A helical minibinder for ribosome-binding factor A

The starting design is a 72-residue minibinder whose two helices lie against the C-terminal helix of its target, ribosome-binding factor A from Mesomycoplasma.

Target sequence: MSSISIRKKESHYHLILSQIFQEEFQHSDVIGLTITEVRLSNDGSHLKVYLSFEQREKKGLIAVDNAKAFIRRELAHRINARRVPELHFFIDEVAEYANKIENILQQIKEKENK

Starting design: DDDDDRRRKRKALRAKMKRAKEILERIQKLQRKEKKRKGDEAEELKFDILFLAGLLAETVSEMKKISKELNQ

Co-folded model of the target and the binder:
Amino acid sequence: MSSISIRKKESHYHLILSQIFQEEFQHSDVIGLTITEVRLSNDGSHLKVYLSFEQREKKGLIAVDNAKAFIRRELAHRINARRVPELHFFIDEVAEYANKIENILQQIKEKENK
Amino acid sequence: DDDDDRRRKRKALRAKMKRAKEILERIQKLQRKEKKRKGDEAEELKFDILFLAGLLAETVSEMKKISKELNQ
């Protein structure tokens, strides 16, 4: 596939997966979930899905990963196709790093102000 | 194009994450030096640490702004 075709499919998958999480998926461990990026493999067979959670990202990721088959089935239904990519879910490490740095900055302020 | 805009924002976010890591490493190095010093030398290191913390806070603020835009 061309890079333009890949990026268009990525946008489409991003939108549909966001709708699935919003409309069809409720789990007590999934708090404030956002899809921050999707990346489709060059042959279209694998989709990496990067997630951000407001709380409990490790438990949230486990819950989403356990529901992988359900999410993939819903994706297939909404794109009306029999060939859908394998889904791979990851935490968005940029968001986690920002939170870690904020904690460190607070510690520095407390130390230098006594 | 909306897709191109999101890709540009993610690239910017990754660049700011790299800058933040570099600043944090510098702060940690200076903190180890500050622990081993006293008097005027320690005060100079304390000033340098606070200056870098300001740069780091600014970088994190920019990261959060971009992240919020991506999550909409």

The binder's first helix lays Leu13, Met17, Leu24 and Ile27 along a hydrophobic stripe of target Val94, Tyr97, Ile104 and Ile108. From its second helix, Leu56, Val60 and Met63 cover target Ala98, Ile101 and Leu105. Salt bridges join binder Arg10 to target Glu37 and binder Lys64 to target Glu102.

All structures, and all verdicts on whether binding rises, falls or holds, are computed rather than measured. Each trial modifies the parent, the best design so far, and only a superior variant passes its replacements on.

Trial 1 changes alanine 20 to serine, serine 67 to asparagine and asparagine 71 to leucine. The variant is superior by the score and becomes the parent. Ser20 hydrogen-bonds to target Tyr97, which alanine only grazed. Asn67, at a previously idle position, hydrogen-bonds to target Asp92 and meets Val94, while Leu71 in the binder's tail settles against target Thr36. Any of these could contribute.

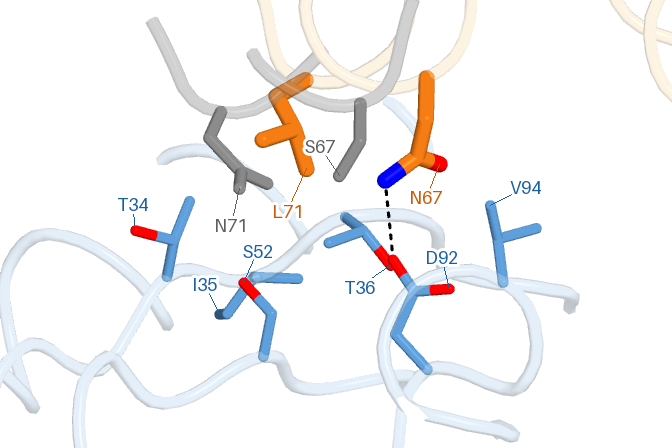
Asparagine 71 to leucine and serine 67 to asparagine, with old side chains gray, new ones orange, and target residues, including Thr36, Asp92 and Val94, blue. Dashes in these pictures mark polar contacts in a single prediction; the text goes by what most predictions agree on, which may be fewer bonds.

In trial 2, arginine 7 to lysine and methionine 17 to phenylalanine prove superior by the score, and both are kept. Binder position 7 makes no lasting contact either way. Phe17, like the methionine, rests on target Tyr97, and pairing aromatic rings may outweigh the packing lost at binder Leu13, Lys21 and Val60.

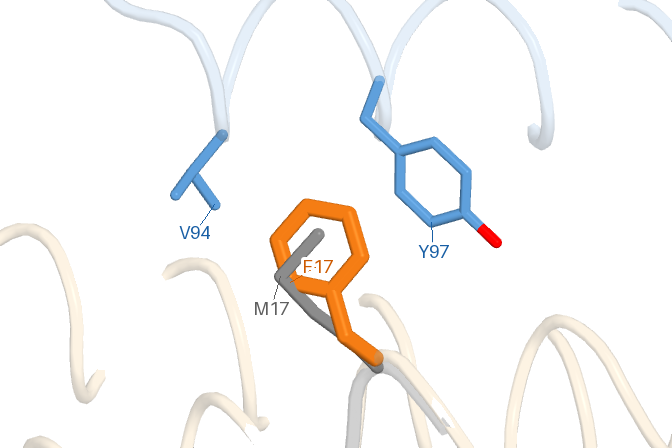
Methionine 17 to phenylalanine beside target Val94 and Tyr97, with the old binder overlaid on the new pose.

Trial 3, alanine 57 to leucine with lysine 68 to arginine, is about level with the parent by the score. Leu57 gains packing against target Leu105, but binder Ile27 loses target Ile108. Arg68 reproduces the lysine's salt bridge to target Glu37 and backbone hydrogen bond with Arg39, so either cation seems to serve.

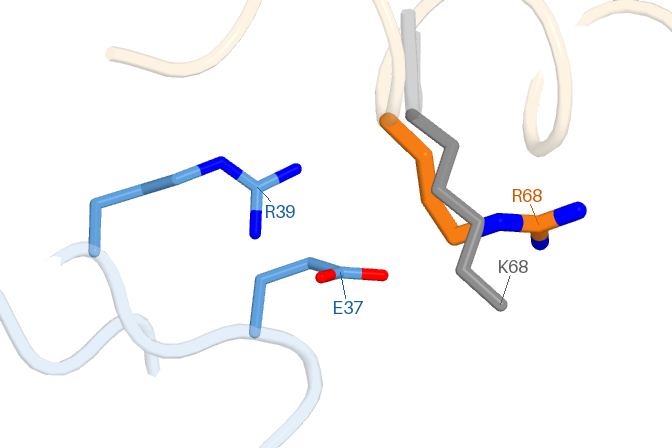
Lysine 68 to arginine beside target Glu37 and Arg39.

Trial 4 combines leucine 13 to glutamate, lysine 46 to tyrosine and leucine 50 to phenylalanine. It is far inferior by the score, and the binder cannot be placed reliably. In the parent, Leu13 brushes target Val94, while Lys46 and Leu50 lean on target Glu112. Adding a charge beside the valine, or removing one that complements the glutamate, may be responsible.

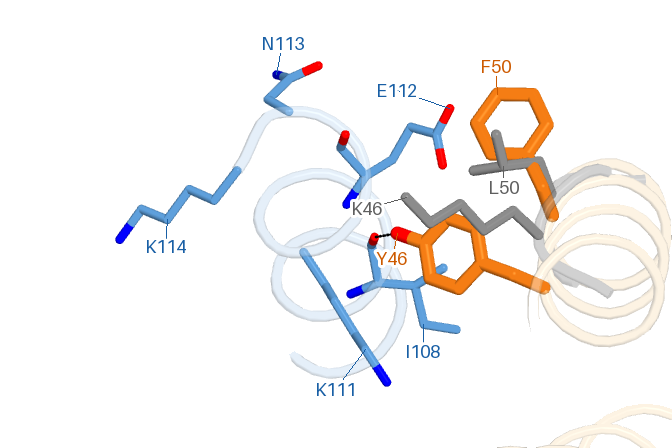
Lysine 46 to tyrosine and leucine 50 to phenylalanine near target Ile108, Lys111 and Glu112.

Leucine 50 to phenylalanine returns in trial 5 with glutamine 72 to arginine, and the score hardly moves. Packing on target Glu112 loosens, and Arg72 gives up a backbone hydrogen bond with target Tyr50 while nearing the target's like-charged Arg7. Phe50 alone therefore seems unlikely to explain trial 4.

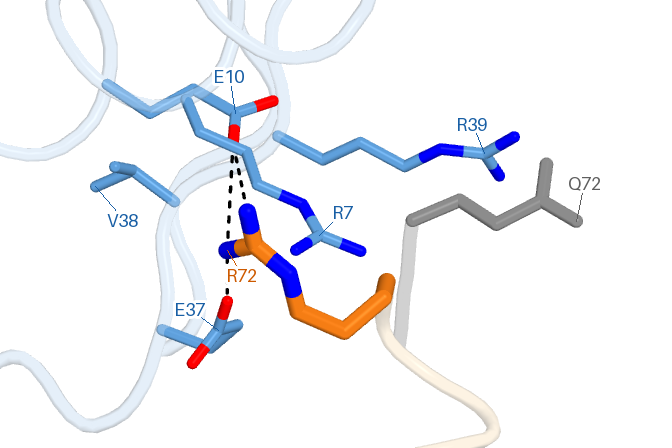
Glutamine 72 to arginine near target Arg7, Glu37 and Arg39, with the old binder overlaid on the new pose.

Trial 6 takes phenylalanine 17 to methionine, asparagine 67 to tyrosine and leucine 71 to asparagine. By the score it is far inferior. Met17 still meets target Tyr97, and Tyr67 target Val94, but the hydrogen bond to Asp92 disappears. Leu71, which in the parent lies on target Glu37 and Tyr50, gives way to a disengaged asparagine, and binder Lys68 and Gln72 lose contacts too. A loosened hold on the target's strands is a plausible cause.

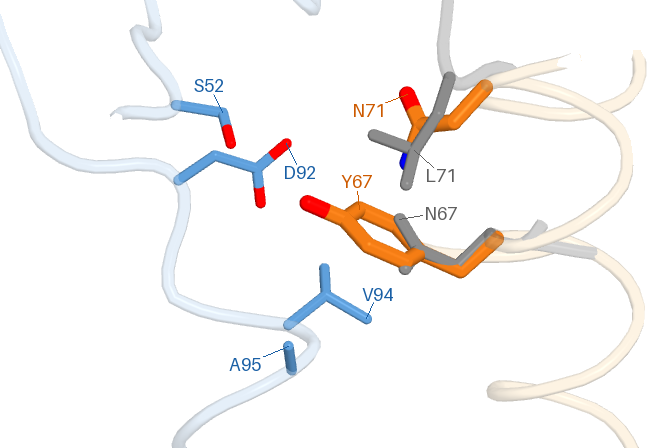
Asparagine 67 to tyrosine and leucine 71 to asparagine near target Asp92 and Val94, with the old binder overlaid on the new pose.

Trial 7, lysine 64 to leucine with glutamine 72 to methionine, is comparable to the parent by the score. Leu64 stays against target Ala98 but forfeits the salt bridge to Glu102, and Met72 loses the backbone bond with target Tyr50. Neither polar link appears essential.

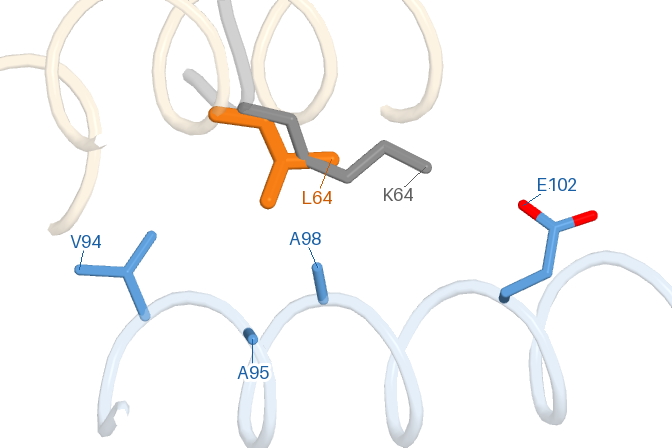
Lysine 64 to leucine beside target Ala98 and Glu102.

With lysine 21 to arginine and asparagine 67 to glutamate, trial 8 is far inferior by the score. The binder adopts another pose, in which Arg21 pairs with target Asp92 and Glu67 moves to target Ser18 and Thr34. In the original pose, a carboxylate at 67 would probably repel the aspartate that asparagine bonds to.

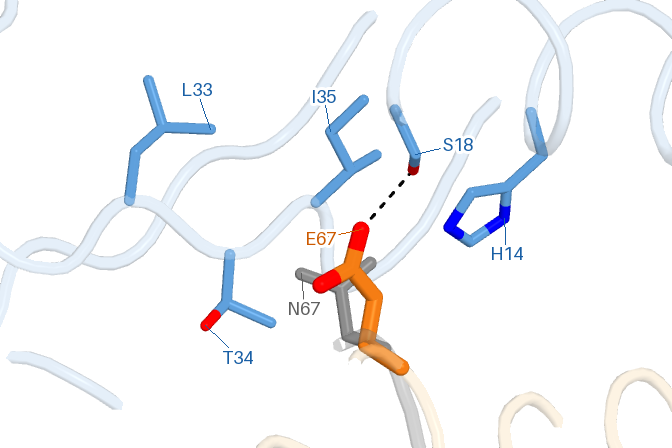
Asparagine 67 to glutamate near target Ser18 and Thr34, with the old binder overlaid on the new pose.

Trial 9 changes alanine 53 to leucine, leucine 56 to tyrosine and methionine 63 to alanine. The result is far inferior by the score, with no dependable placement. The original residues face target Tyr97, Ile101, Leu105 and Ile108, so the replacements may crowd one part of the hydrophobic core while hollowing another.

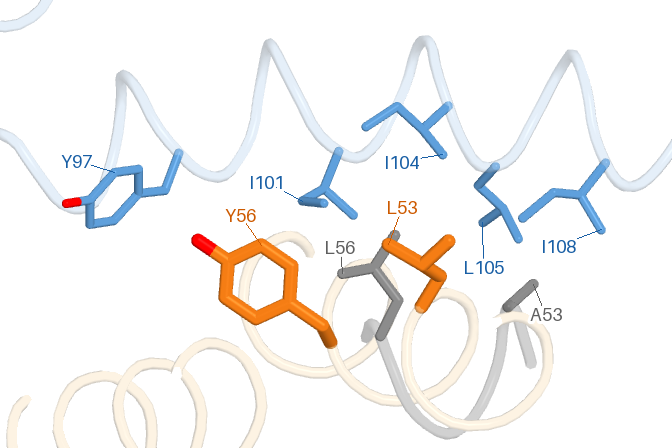
Leucine 56 to tyrosine and alanine 53 to leucine near target Ile101, Leu105 and Ile108.

Alanine 53 to valine, lysine 64 to glutamate and lysine 68 to arginine make trial 10 far inferior by the score, and its pose is uncertain. Since Arg68 is tolerated in trial 3, suspicion falls on the branched valine near target Leu105 and on Glu64, which could turn attraction to target Glu102 into repulsion.

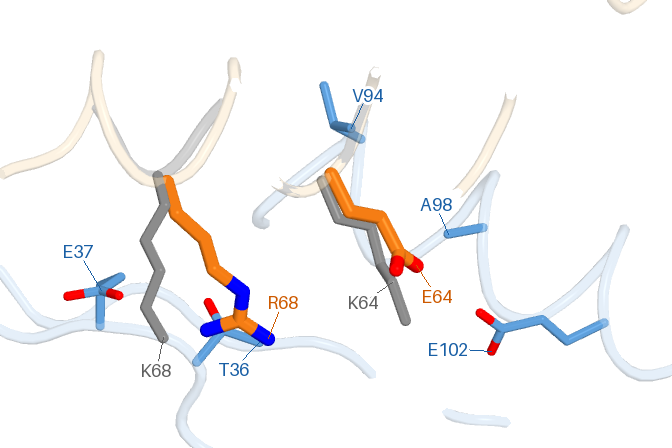
Lysine 64 to glutamate and lysine 68 to arginine near target Glu37 and Glu102, with the variant overlaid on the parent's pose.

Trial 11 pairs phenylalanine 17 to isoleucine with leucine 24 to tryptophan and roughly ties the parent by the score. Ile17 only skims target Tyr97, while Trp24 keeps the leucine's contact with target Ile104. Renewed packing by binder Leu13 and Val60 may offset the losses at positions 17 and 27.

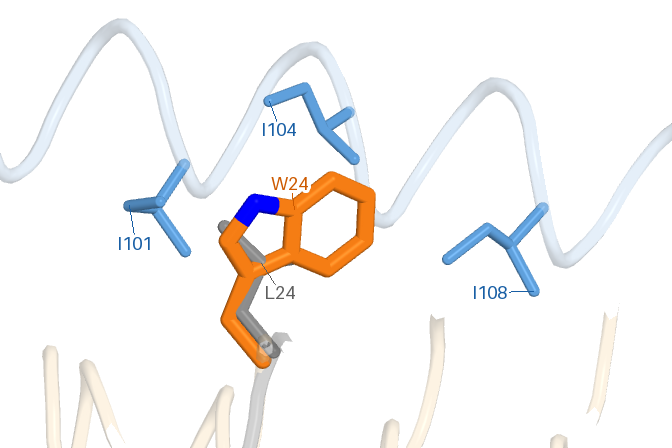
Leucine 24 to tryptophan beside target Ile101, Ile104 and Ile108.

In trial 12, phenylalanine 17 to methionine, glutamate 34 to tyrosine and lysine 68 to threonine are together far inferior by the score. Met17 remains on target Tyr97, and Tyr34 finds no stable partner. Short, neutral Thr68 cannot keep the salt bridge to target Glu37, and binder Gln72 releases target Tyr50, again suggesting that the strands matter.

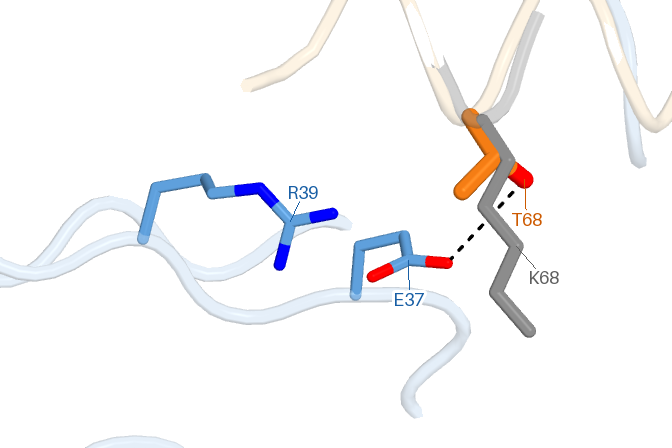
Lysine 68 to threonine beside target Glu37 and Arg39.

Trial 13 introduces glutamate 34 to tryptophan and leucine 56 to tryptophan, and is far inferior by the score. Trp34 meets target Ile108 and Lys111, while Trp56 leaves target Leu105 and spreads over Val94, Tyr97, Ala98 and Ile101. These contacts belong to a shifted pose, perhaps because an indole cannot fit where leucine sits.

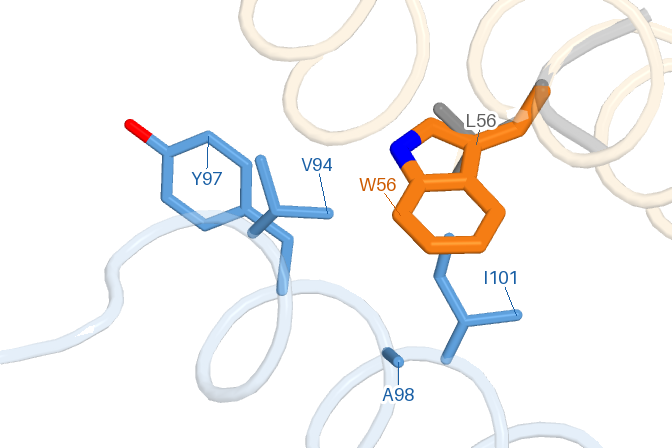
Leucine 56 to tryptophan near target Val94, Tyr97 and Ile101, with the old binder overlaid on the new pose.

Trial 14 changes lysine 21 to isoleucine, leucine 56 to alanine and asparagine 67 to aspartate. By the score, the variant is far inferior. Position 21 stays marginal, but Ala56 no longer reaches target Ile101, Asp67 confronts target Asp92 with a like charge, and binder Lys68 loses target Glu37. Thinner packing and repulsion probably both count.

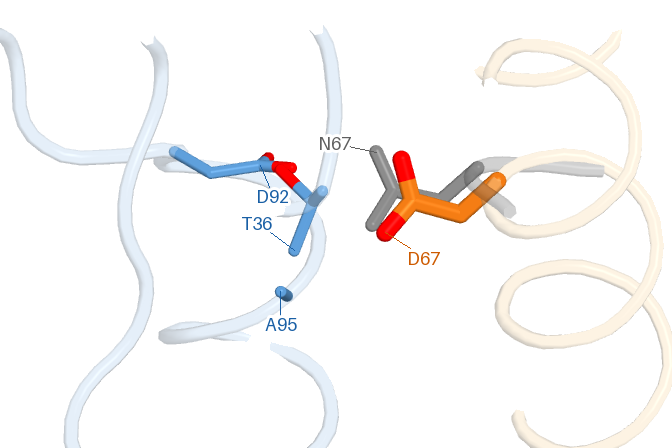
Asparagine 67 to aspartate near target Thr36, Asp92 and Ala95.

Glutamate 34 to histidine and alanine 53 to phenylalanine leave trial 15 far inferior by the score. His34 has no persistent contact. Phe53 presses on target Ile104, Leu105 and Ile108, where alanine made at most light contact, and binder Ile27 loses that last isoleucine. The ring may wedge the helices apart, though the contacts alone do not explain so large a drop.

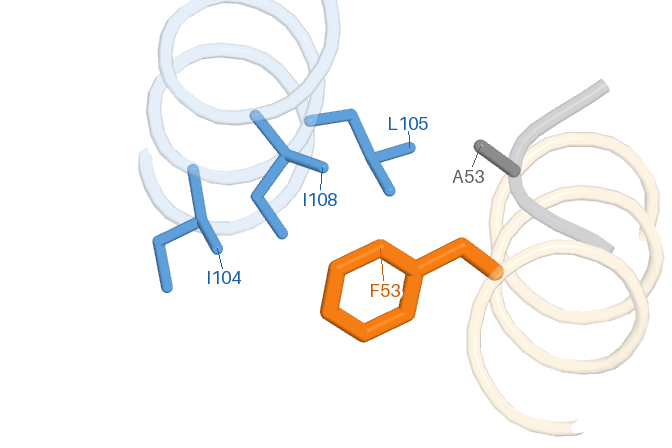
Alanine 53 to phenylalanine beside target Ile104, Leu105 and Ile108.

Trial 16, glutamate 34 to lysine with lysine 46 to arginine, is about equal to the parent by the score. Lys34 turns a like-charge approach to target Glu112 into a salt bridge, and Arg46 hydrogen-bonds to that residue's backbone and to target Asn113. Such peripheral bonds may earn little because water competes for them.

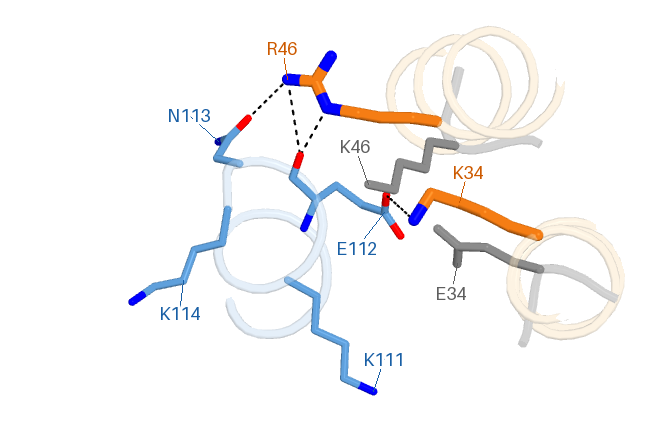
Lysine 46 to arginine and glutamate 34 to lysine near target Lys111, Glu112 and Asn113.

Trial 17 takes phenylalanine 17 to tyrosine and valine 60 to isoleucine. It is superior by the score and becomes the parent. Tyr17 keeps target Tyr97 and adds Val94. Ile60 retains the valine's contacts with target Ala98 and Ile101 and extends to Tyr97 and Glu102. Modest growth seems to fill available space, although the two contributions cannot be separated.

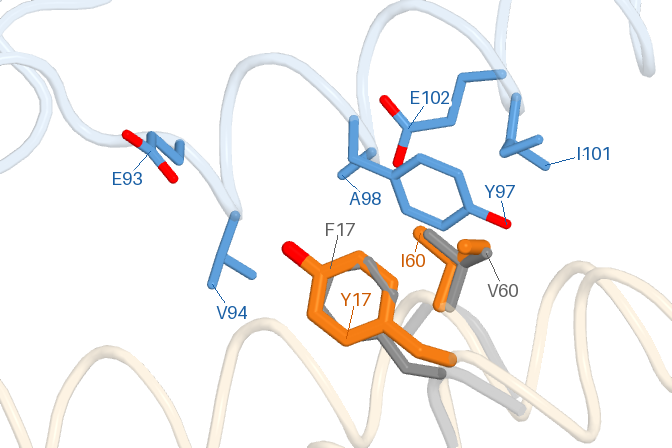
Valine 60 to isoleucine and phenylalanine 17 to tyrosine near target Val94, Tyr97, Ala98, Ile101 and Glu102.

Trial 18 applies glutamate 34 to lysine and lysine 46 to arginine to this new parent, and the variant is inferior by the score. The contacts of trial 16 recur, but the parent's Lys46 already bonds to the backbone of target Glu112. That may leave less to gain, though it does not explain a decline.

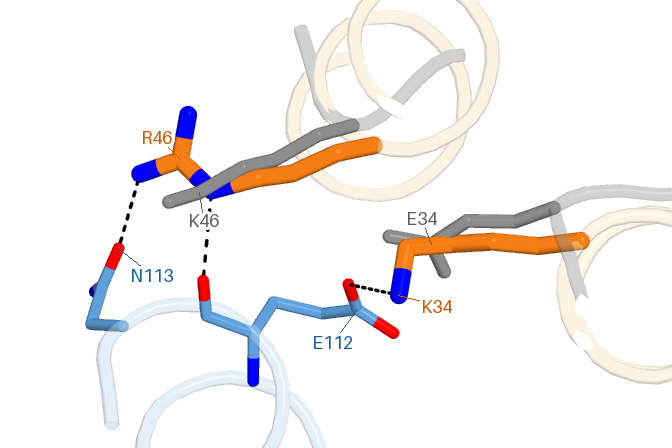
Lysine 46 to arginine and glutamate 34 to lysine beside target Glu112 and Asn113.

The best design is that of trial 17, far superior to the start by the score and with a confidently predicted interface. It carries Lys7, Tyr17, Ser20, Ile60, Asn67 and Leu71.

Final design: DDDDDRKRKRKALRAKYKRSKEILERIQKLQRKEKKRKGDEAEELKFDILFLAGLLAETISEMKKINKELLQ

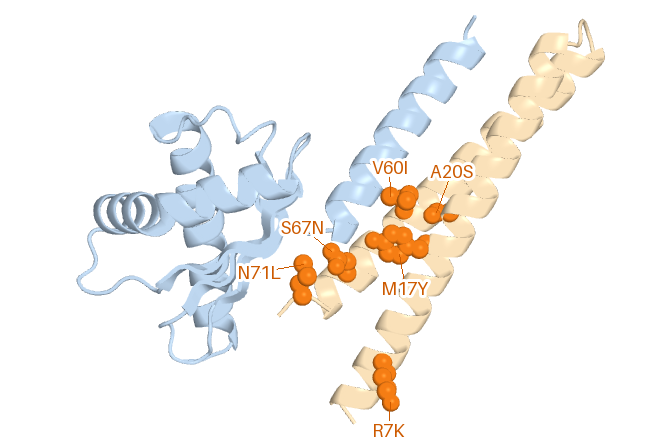
The final complex, with the target pale blue, the binder pale orange and side chains that differ from the start as orange spheres.

The predictions favor a closely fitted, mostly hydrophobic face along the target helix from Val94 to Ile108. On the binder this means preferably an aromatic residue at 17, a small hydrogen-bonding one at 20, a hydrophobe at 24, alanine at 53, leucine at 56 and isoleucine at 60. They also favor a second foothold, with a neutral amide at 67 for target Asp92, a cation at 68 for target Glu37, and leucine at 71 against the target's strands.

Although the evidence comes from combined replacements, the predictions disfavor enlarging binder position 53, making 56 much larger or smaller, placing acids at 64 or 67, and putting short polar residues at 68 or 71. Extra polar bonds around target Glu112 bring no predicted gain in binding.